Scientist: What surface does this 67-residue minibinder cover?

Colleague: A mostly helical patch of a hemerythrin-like domain-containing protein from Carbonactinospora thermoautotrophica, mixing hydrophobic and charged side chains. All structures and binding changes here come from computation, not measurement.

Scientist: The target sequence is MTRRPETLTSLLCAYHRDLGWLFGALGQIDHPEREERLVGKLVLEMLRHFMIEERYLHPIVTQAFRDGVTRVREERVERDHAEEAMRMLERVDLSDQRAEELLHALGQGFERHVEFQEEELFPALERTLSPNQLAALARAAAQTREPGASHSHPMAPGGKSDLLTPREGLVDRIHQALWQQWAAR

The starting binder is MSKYLKAIDELFDKIEKADNIDKESFREAIKYLLKLGESDDDEEWDKYFNKLSKVLNRYGIKIEPIR

Computed backbone of the complex, before any changes:
């Protein structure tokens, strides 16, 4: 079997390239139908990316560094800003200038996130954890990107009432659905 | 809101309304819904839409494509 990205940090860098491509494509699109598909894909892929980081990256950062709790808190603040921008985006028409402003702000925040992780956090993790540890985490994380890839029987703690809370926005519903699929592994 | 995201939101509502859906079918429906939202083109969209439709049809729920 051809090897995937060999470490958790390599895998996350690859996801950053995929998301960066989506932001770049959105910056060059002048066709409304393609913009709508790419925005939808961007939102889902961003939320999946955040879930993977919360599941596999943040616990390792907390364990690996004396200031790990603080580093994770800062990561979560940036995530929360991105999620709020996506919630605002779901309330505007994509032809509205506000949608363009929100997508731009989301892209700028994503670039800051990537720069910090790839220039500072990931190199520090690679000095602290062995390549074998990072490779094991990469395999687990790669399976999470494919919902329902688990070979275990379904485990559905919380049931669908926790998953599909009425009155929540679409971003929150996607977030909860991703976590439910992950927890059932 | 993107029309693809709006379609996903409406499909969440349909899944939520499914009476007596068992846990495995519920997870299967959510799986296909997420793959639908991540589709790259109309062929992939139709693939996962059809898979989701088959799951929901077992529970008497019909869904209509957005295209």
């Amino acid at each position: 079997m051809t090897r995937r990205p060999e470490t958790l940090t390599s895998l996350l860098c690859a996801y950053h390239r995929d998301l960066g491509w989506l932001f770049g494509a959105l910056g060059q699109i002048d066709h409304p139908e393609r913009e709508e598909r790419l925005v939808g894909k961007l939102v889902l892929e961003m939320l999946r990316h955040f879930m993977i980081e919360e599941r596999y990256l943040h616990p390792i950062v907390t364990q690996a560094f004396r200031d790990g709790v603080t580093r994770v808190r800062e990561e979560r603040v940036e995530r929360d800003h991105a999620e709020e921008a996506m919630r605002m985006l779901e309330r505007v028409d994509l032809s509205d200038q506000r949608a363009e402003e929100l997508l731009h702000a989301l892209g700028q925040g994503f670039e800051r996130h990537v720069e910090f992780q790839e220039e500072e956090l990931f190199p520090a993790l690679e000095r602290t954890l062995s390549p074998n540890q990072l490779a094991a985490l990469a395999r687990a994380a790669a399976q999470t990107r494919e919902p329902g890839a688990s070979h275990s029987h379904p485990m559905a703690p919380g049931g669908k009432s926790d998953l599909l809370t009425p009155r929540e926005g679409l971003v929150d519903r996607i977030h909860q659905a991703l976590w439910q699929q992950w927890a059932a592994r | 809101m993107s029309k693809y995201l709006k379609a996903i939101d409406e499909l969440f509502d349909k899944i939520e309304k499914a009476d007596n859906i068992d846990k495995e079918s519920f997870r299967e429906a959510i799986k296909y819904l997420l793959k639908l939202g991540e589709s790259d083109d109309d062929e992939e969209w139709d693939k996962y839409f059809n898979k989701l439709s088959k799951v929901l049809n077992r529970y008497g729920i019909k869904i209509e494509p957005i295209r």

Each step alters the template, the best binder so far. Take D9E/G37I/I66L. Asp9 touches target Leu170 and Arg173, Gly37 grazes target Gly40, Lys41 and Leu44, and Ile66 has no steady partner. Could these replacements tighten the predicted hold?

Colleague: Yes, greatly, and this becomes the template. Glu9 keeps the salt bridge to Arg173, Leu66 stays free, and Ile37 rests against target Gly40, Leu44 and Ile174. It plausibly fills a hydrophobic gap, though its share isn't isolated.

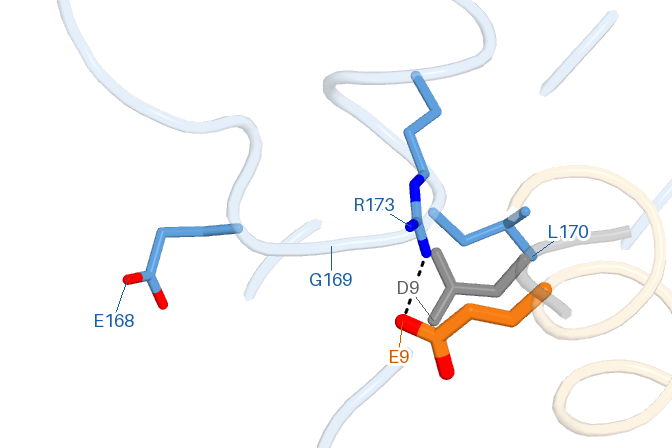
D9E near target Leu170 and Arg173, with the old side chain gray, the new orange and target residues blue. Throughout, dashed lines are the polar contacts of just the one model drawn; the discussion ignores those that don't recur across predictions.

Scientist: Next is F12M/L34V/E38D. Phe12 contacts target Leu170, Arg173, Ile174 and Ala177; Leu34, target Ala177 and Leu178; Glu38, target Leu44 and Arg48. Which direction does predicted binding move?

Colleague: Sharply downward. No reliable placement emerges, so I can only suspect that smaller side chains leave gaps.

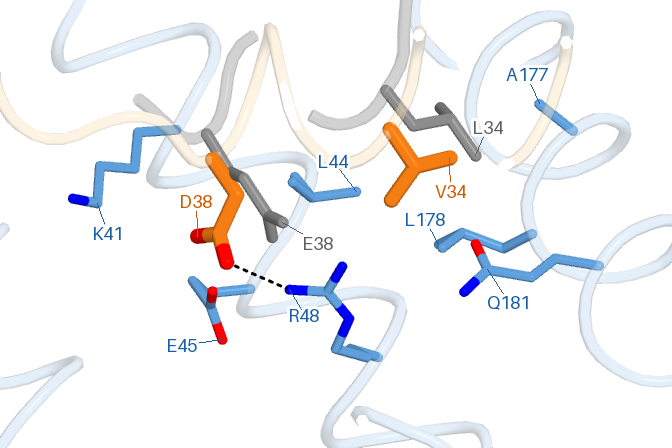
E38D and L34V near target Leu44, Arg48, Ala177 and Leu178.

Scientist: D13T/I37Y changes a salt bridge to target Arg173 and the isoleucine against target Leu44. True or false: predicted binding falls below the template's.

Colleague: True, far below. Thr13 hydrogen-bonds to Arg173 and Tyr37 to the target's Gly40 backbone, but the binder shifts and loses contacts near its N-terminus. The ring may be too bulky, or the lost charge may matter.

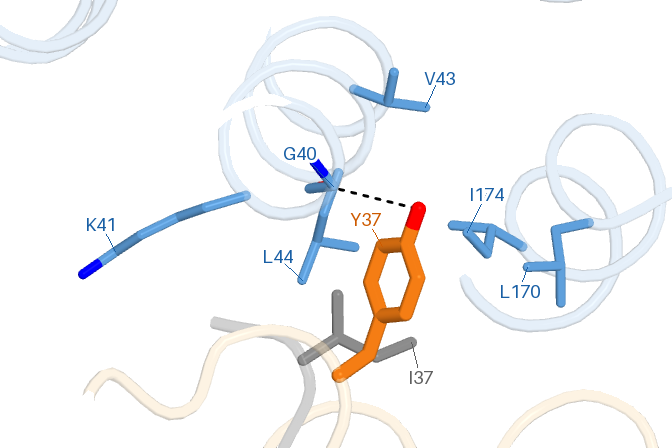
I37Y near target Gly40, Leu44 and Ile174.

Scientist: In M1N/E38H/D42E, Met1 touches target Glu90, while Glu38 and Asp42 pair with target Arg48 and Arg37. Would that tighten or loosen the modelled grip?

Colleague: Loosen it greatly. The binder's position becomes uncertain, leaving the cause unclear.

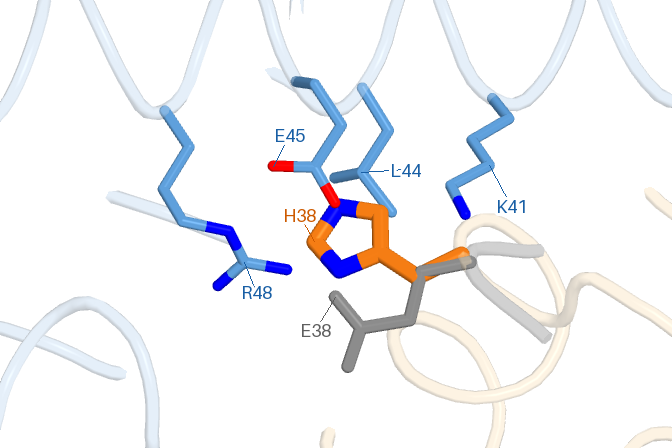
E38H, overlaid on the earlier pose, near target Leu44 and Arg48.

Scientist: F12Y/K31S/S39L alters Phe12 on the target's hydrophobic patch, Lys31 brushing target Gln181, and Ser39, hydrogen-bonded to target Arg37. Could the predicted hold improve?

Colleague: No, it is much looser. Tyr12 contacts only Arg173, Ser31 still brushes Gln181, and Leu39 finds no partner. The tyrosine hydroxyl may suit that patch poorly, but a hydrogen bond disappears at 39 too.

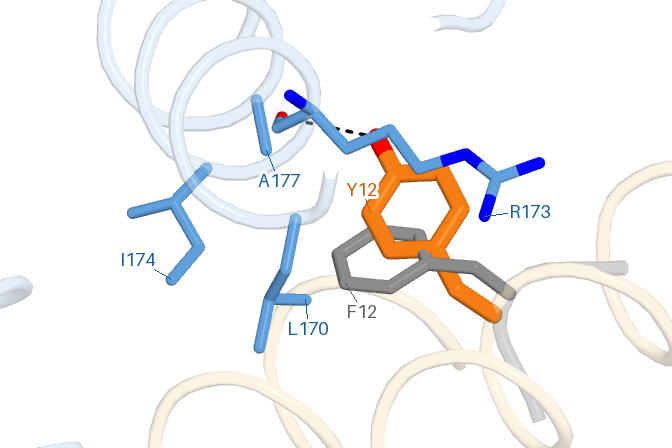
F12Y near target Leu170, Arg173, Ile174 and Ala177.

Scientist: With I30L/I37D/E38D, Ile30 starts against target Ala177 and Gln181, and Ile37 and Glu38 against target Leu44. Where does computed binding go?

Colleague: Far down, with no trustworthy pose. Burying aspartate's charge beside Leu44 and Ile174 is probably costly.

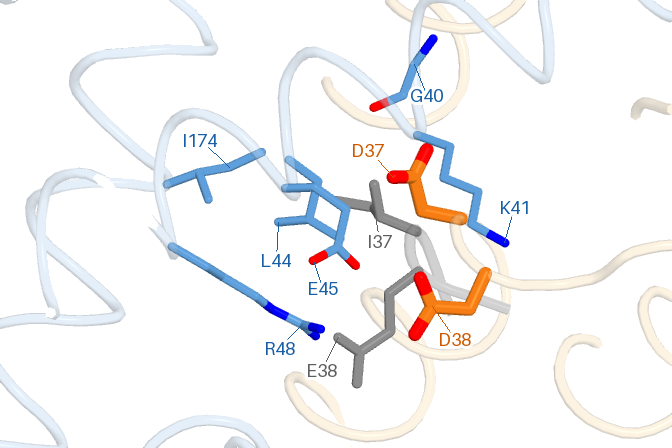
E38D and I37D near target Leu44, Arg48 and Ile174.

Scientist: K31Y/E38H replaces the light touch on target Gln181 and the bridge to target Arg48. True or false: the model binds less well.

Colleague: True, by a wide margin. The binder moves, with Tyr31 meeting target Glu83 and His38 hydrogen-bonding to target Arg167. These contacts seem to reflect displacement more than fit.

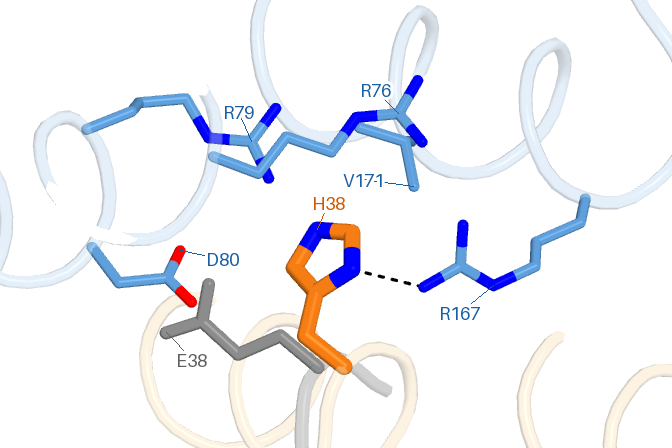
E38H near target Arg167 and Val171, with the old binder overlaid on the new pose.

Scientist: Consider K3R/F12S/E16Q. Lys3 grazes target Glu36, Phe12 covers the hydrophobic patch, and Glu16 pairs with target Arg167 and Arg173. Tighter or looser, in prediction?

Colleague: Neither, likely, so the template stays. Arg3 is free, Ser12 touches only Arg173, and Gln16 hydrogen-bonds to target Gln176 and Gln180. Those bonds may offset the missing ring, so Phe12 isn't indispensable.

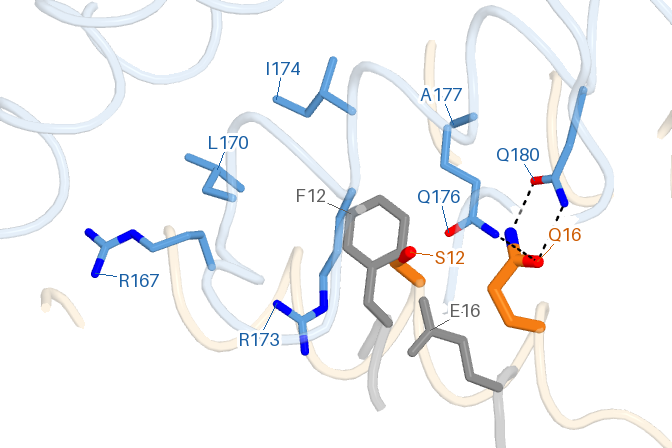
F12S and E16Q near target Arg173, Gln176 and Gln180.

Scientist: In R27Y/E38D/D40A, Arg27 contacts target Gln181 and Ala184, while Glu38 and Asp40 bridge to target Arg48 and Lys41. Could the modelled hold strengthen?

Colleague: No, it weakens greatly, and no dependable arrangement appears. Every variant with Asp38 so far fares badly, but always alongside other replacements.

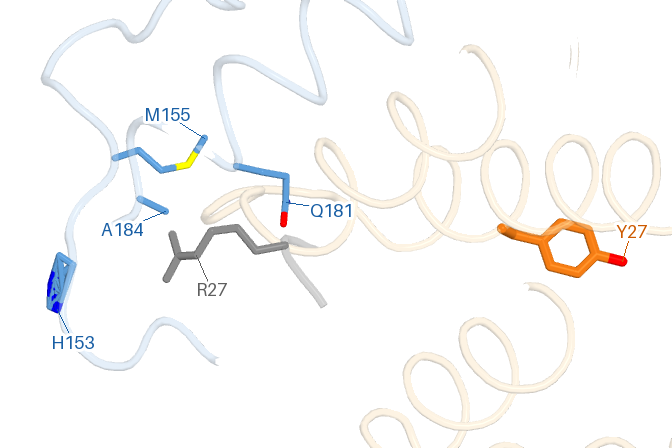
R27Y, overlaid on the earlier pose, near target Gln181 and Ala184.

Scientist: I8K/K31S changes Ile8, resting on target Leu170, and Lys31, skimming target Gln181. Which way does predicted binding move?

Colleague: Steeply downward, without a credible pose. I suspect Lys8, which brings a charge to a hydrophobic contact near target Arg37 and Lys41.

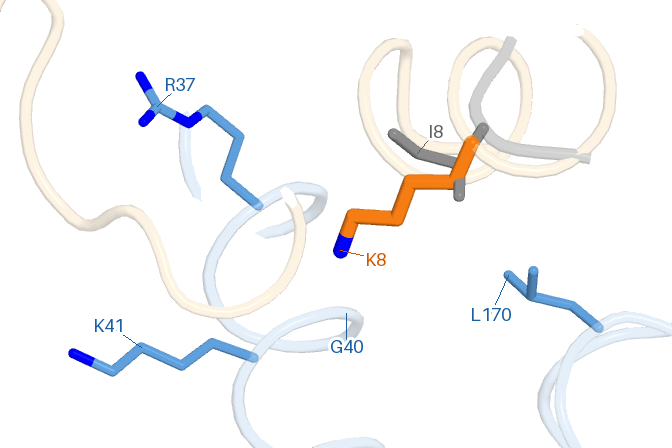
I8K, overlaid on the earlier pose, near target Arg37, Lys41 and Leu170.

Scientist: I8H/R27L/K31R alters those two positions plus Arg27, which has a backbone hydrogen bond with target Gln181. True or false: computed binding suffers.

Colleague: True, heavily. The binder shifts and none of the new residues holds a steady contact. Losing support at both Leu170 and Gln181 could explain it.

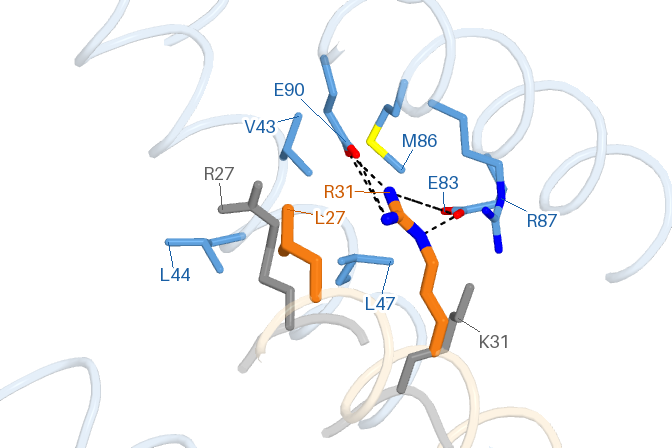
R27L and K31R near target Leu44, Glu83 and Arg87, with the old binder overlaid on the new pose.

Scientist: In E10D/I21M/F26R, Glu10 and Ile21 have no steady partners, and Phe26 just brushes target Gln180. Would the predicted grip tighten or loosen?

Colleague: Tighten, making this the template. None of the three engages the target, and binder Glu16 loses its bridge to target Arg167, so the contacts don't explain the gain.

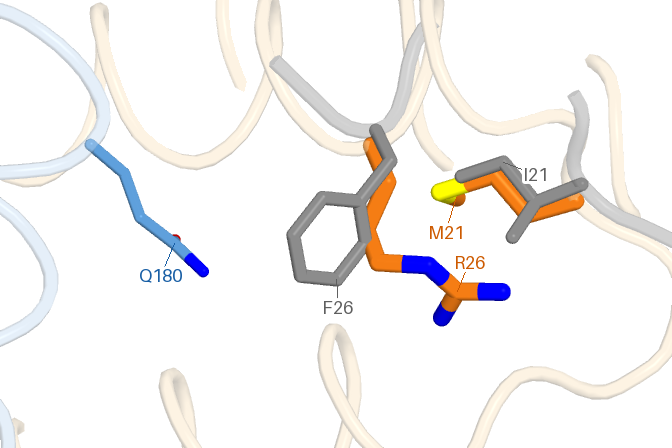
F26R and I21M, with target Gln180.

Scientist: Now E38L/D42E. Glu38 touches target Lys41, Leu44 and Arg48, and lies near the like-charged target Glu45; Asp42 pairs with target Arg37. Could the computed hold be tighter?

Colleague: No, it is much looser. Leu38 lies against target Leu44, Glu45 and Arg48, Glu42 keeps the bridge, and binder Ile37 loses target Gly40. Perhaps leucine suits such charged surroundings poorly.

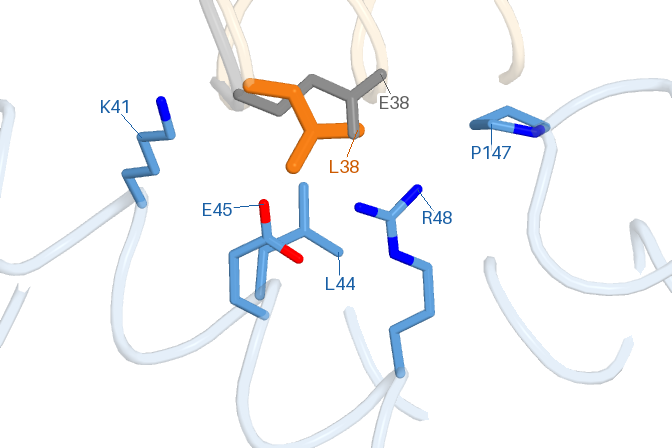
E38L near target Lys41, Leu44, Glu45 and Arg48.

Scientist: D13E/E16D/K31S changes two acids paired with target Arg173 and the lysine grazing target Gln181. Where does predicted binding head?

Colleague: Nowhere much, so the template stands. Glu13 keeps its bridge, binder Asp16 and Glu9 lose theirs, and Ser31 makes only glancing contacts. A new bridge from binder Glu38 to target Arg145 may compensate. Serine being tolerated here strengthens the case against Lys8.

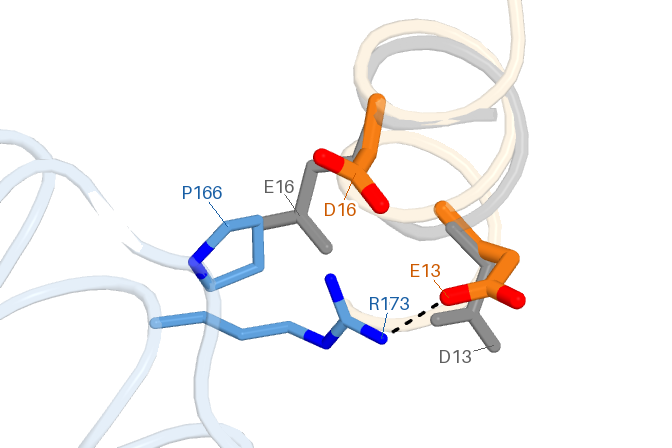
E16D and D13E near target Pro166 and Arg173.

Scientist: In F12L/I37A/S39P, Phe12 and Ile37 both touch target Ile174, and Ser39 skims target Lys41. True or false: modelled binding drops.

Colleague: True, steeply, and the placement is unreliable. Shrinking two hydrophobic contacts probably costs packing, and proline may distort the binder's loop.

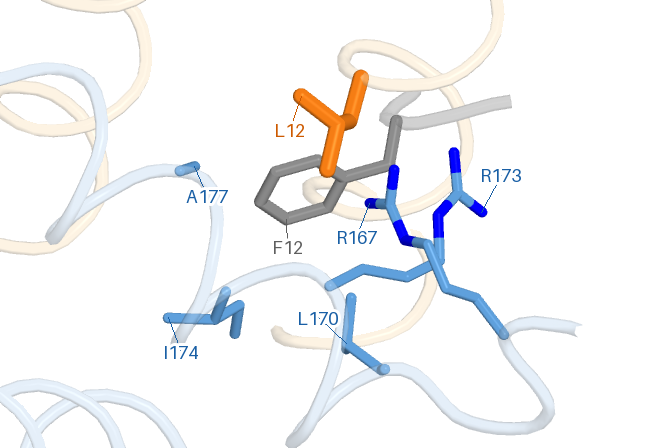
F12L near target Leu170, Arg173, Ile174 and Ala177.

Scientist: Take I8N/D19S/D40N. Ile8 meets target Leu170, Asp19 sits near the like-charged target Asp162, and Asp40 pairs with target Lys41. Would the expected grip tighten or loosen?

Colleague: Loosen. Ser19 is free, Asn8 still touches Leu170, and Asn40 hydrogen-bonds to Lys41. Polarity beside leucine and a lost salt bridge may outweigh the relieved repulsion.

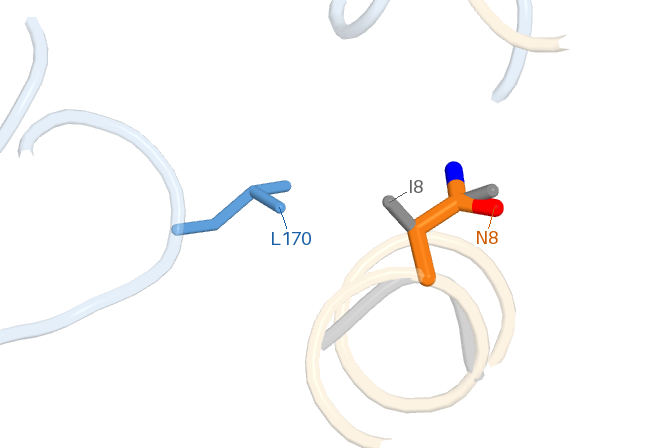
I8N beside target Leu170.

Scientist: With L5I/E16F/L34I, Leu5 starts on target Leu170, Glu16 on target Arg173, and Leu34 on target Ala177 and Leu178. Could the predicted hold tighten?

Colleague: No, it loosens. Ile5 keeps Leu170, Phe16 lies along target Arg173, Gln176 and Ala177, and Ile34 switches to target Leu44. Binder Ile37 loses target Gly40, so isoleucine's branching at 34 may disturb the fit.

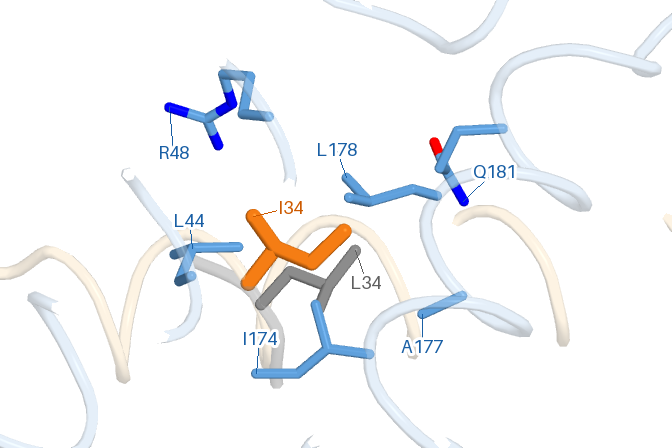
L34I near target Leu44, Ala177 and Leu178.

Scientist: In E38S/W45E, Glu38 pairs with target Arg48 near target Glu45, and Trp45 leans on target Arg37. Which direction does computed binding move?

Colleague: Upward, giving a new template. Ser38 keeps only the backbone hydrogen bond with target Lys41, and the binder's Glu45 takes over the bridge to target Arg37 from binder Asp42. Less repulsion at 38 and the new pairing could each help; neither is isolated.

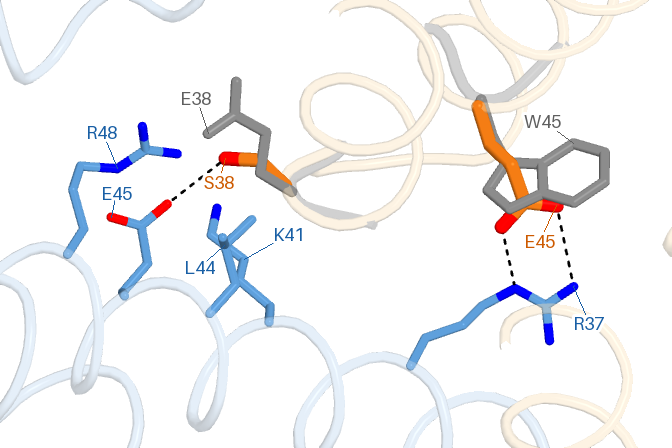
E38S and W45E near target Arg37, Lys41, Glu45 and Arg48.

Scientist: Which design is best overall?

Colleague: That one, predicted to bind far better than the start, with a confidently modelled interface. It carries D9E/E10D/I21M/F26R/G37I/E38S/W45E/I66L and reads MSKYLKAIEDLFDKIEKADNMDKESRREAIKYLLKLISSDDDEEEDKYFNKLSKVLNRYGIKIEPLR

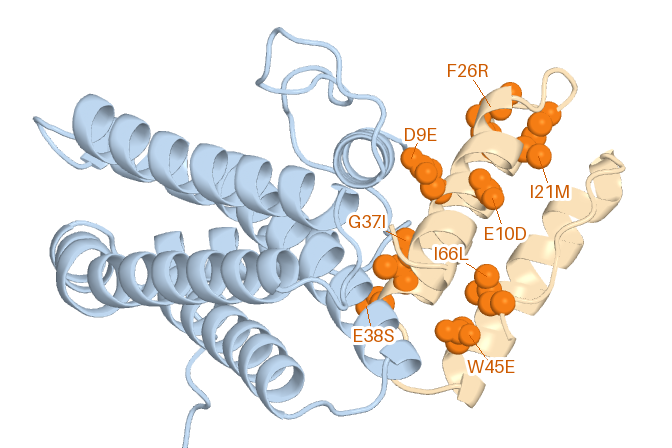
The final complex, target pale blue and binder pale orange, with side chains that differ from the start as orange spheres.

Scientist: So what does this target want?

Colleague: The predictions favor a hydrophobic center: binder Leu5 and Ile8 on target Leu170, Ile30 and Leu34 on target Ala177, and Ile37 against target Gly40, Leu44 and Ile174. Binder Phe12 adds to it, though serine passes there alongside Arg3 and Gln16. Around that center they favor acids at binder 9, 13 and 16 for target Arg173, at 40 for target Lys41 and at 45 for target Arg37, plus binder Arg27 by target Gln181 and a small serine at 38.

They disfavor polar or charged residues at binder 8; tyrosine, aspartate or alanine at 37; valine or isoleucine at 34; and aspartate, histidine or leucine at 38. Each warning comes from combined replacements, so none convicts a single residue.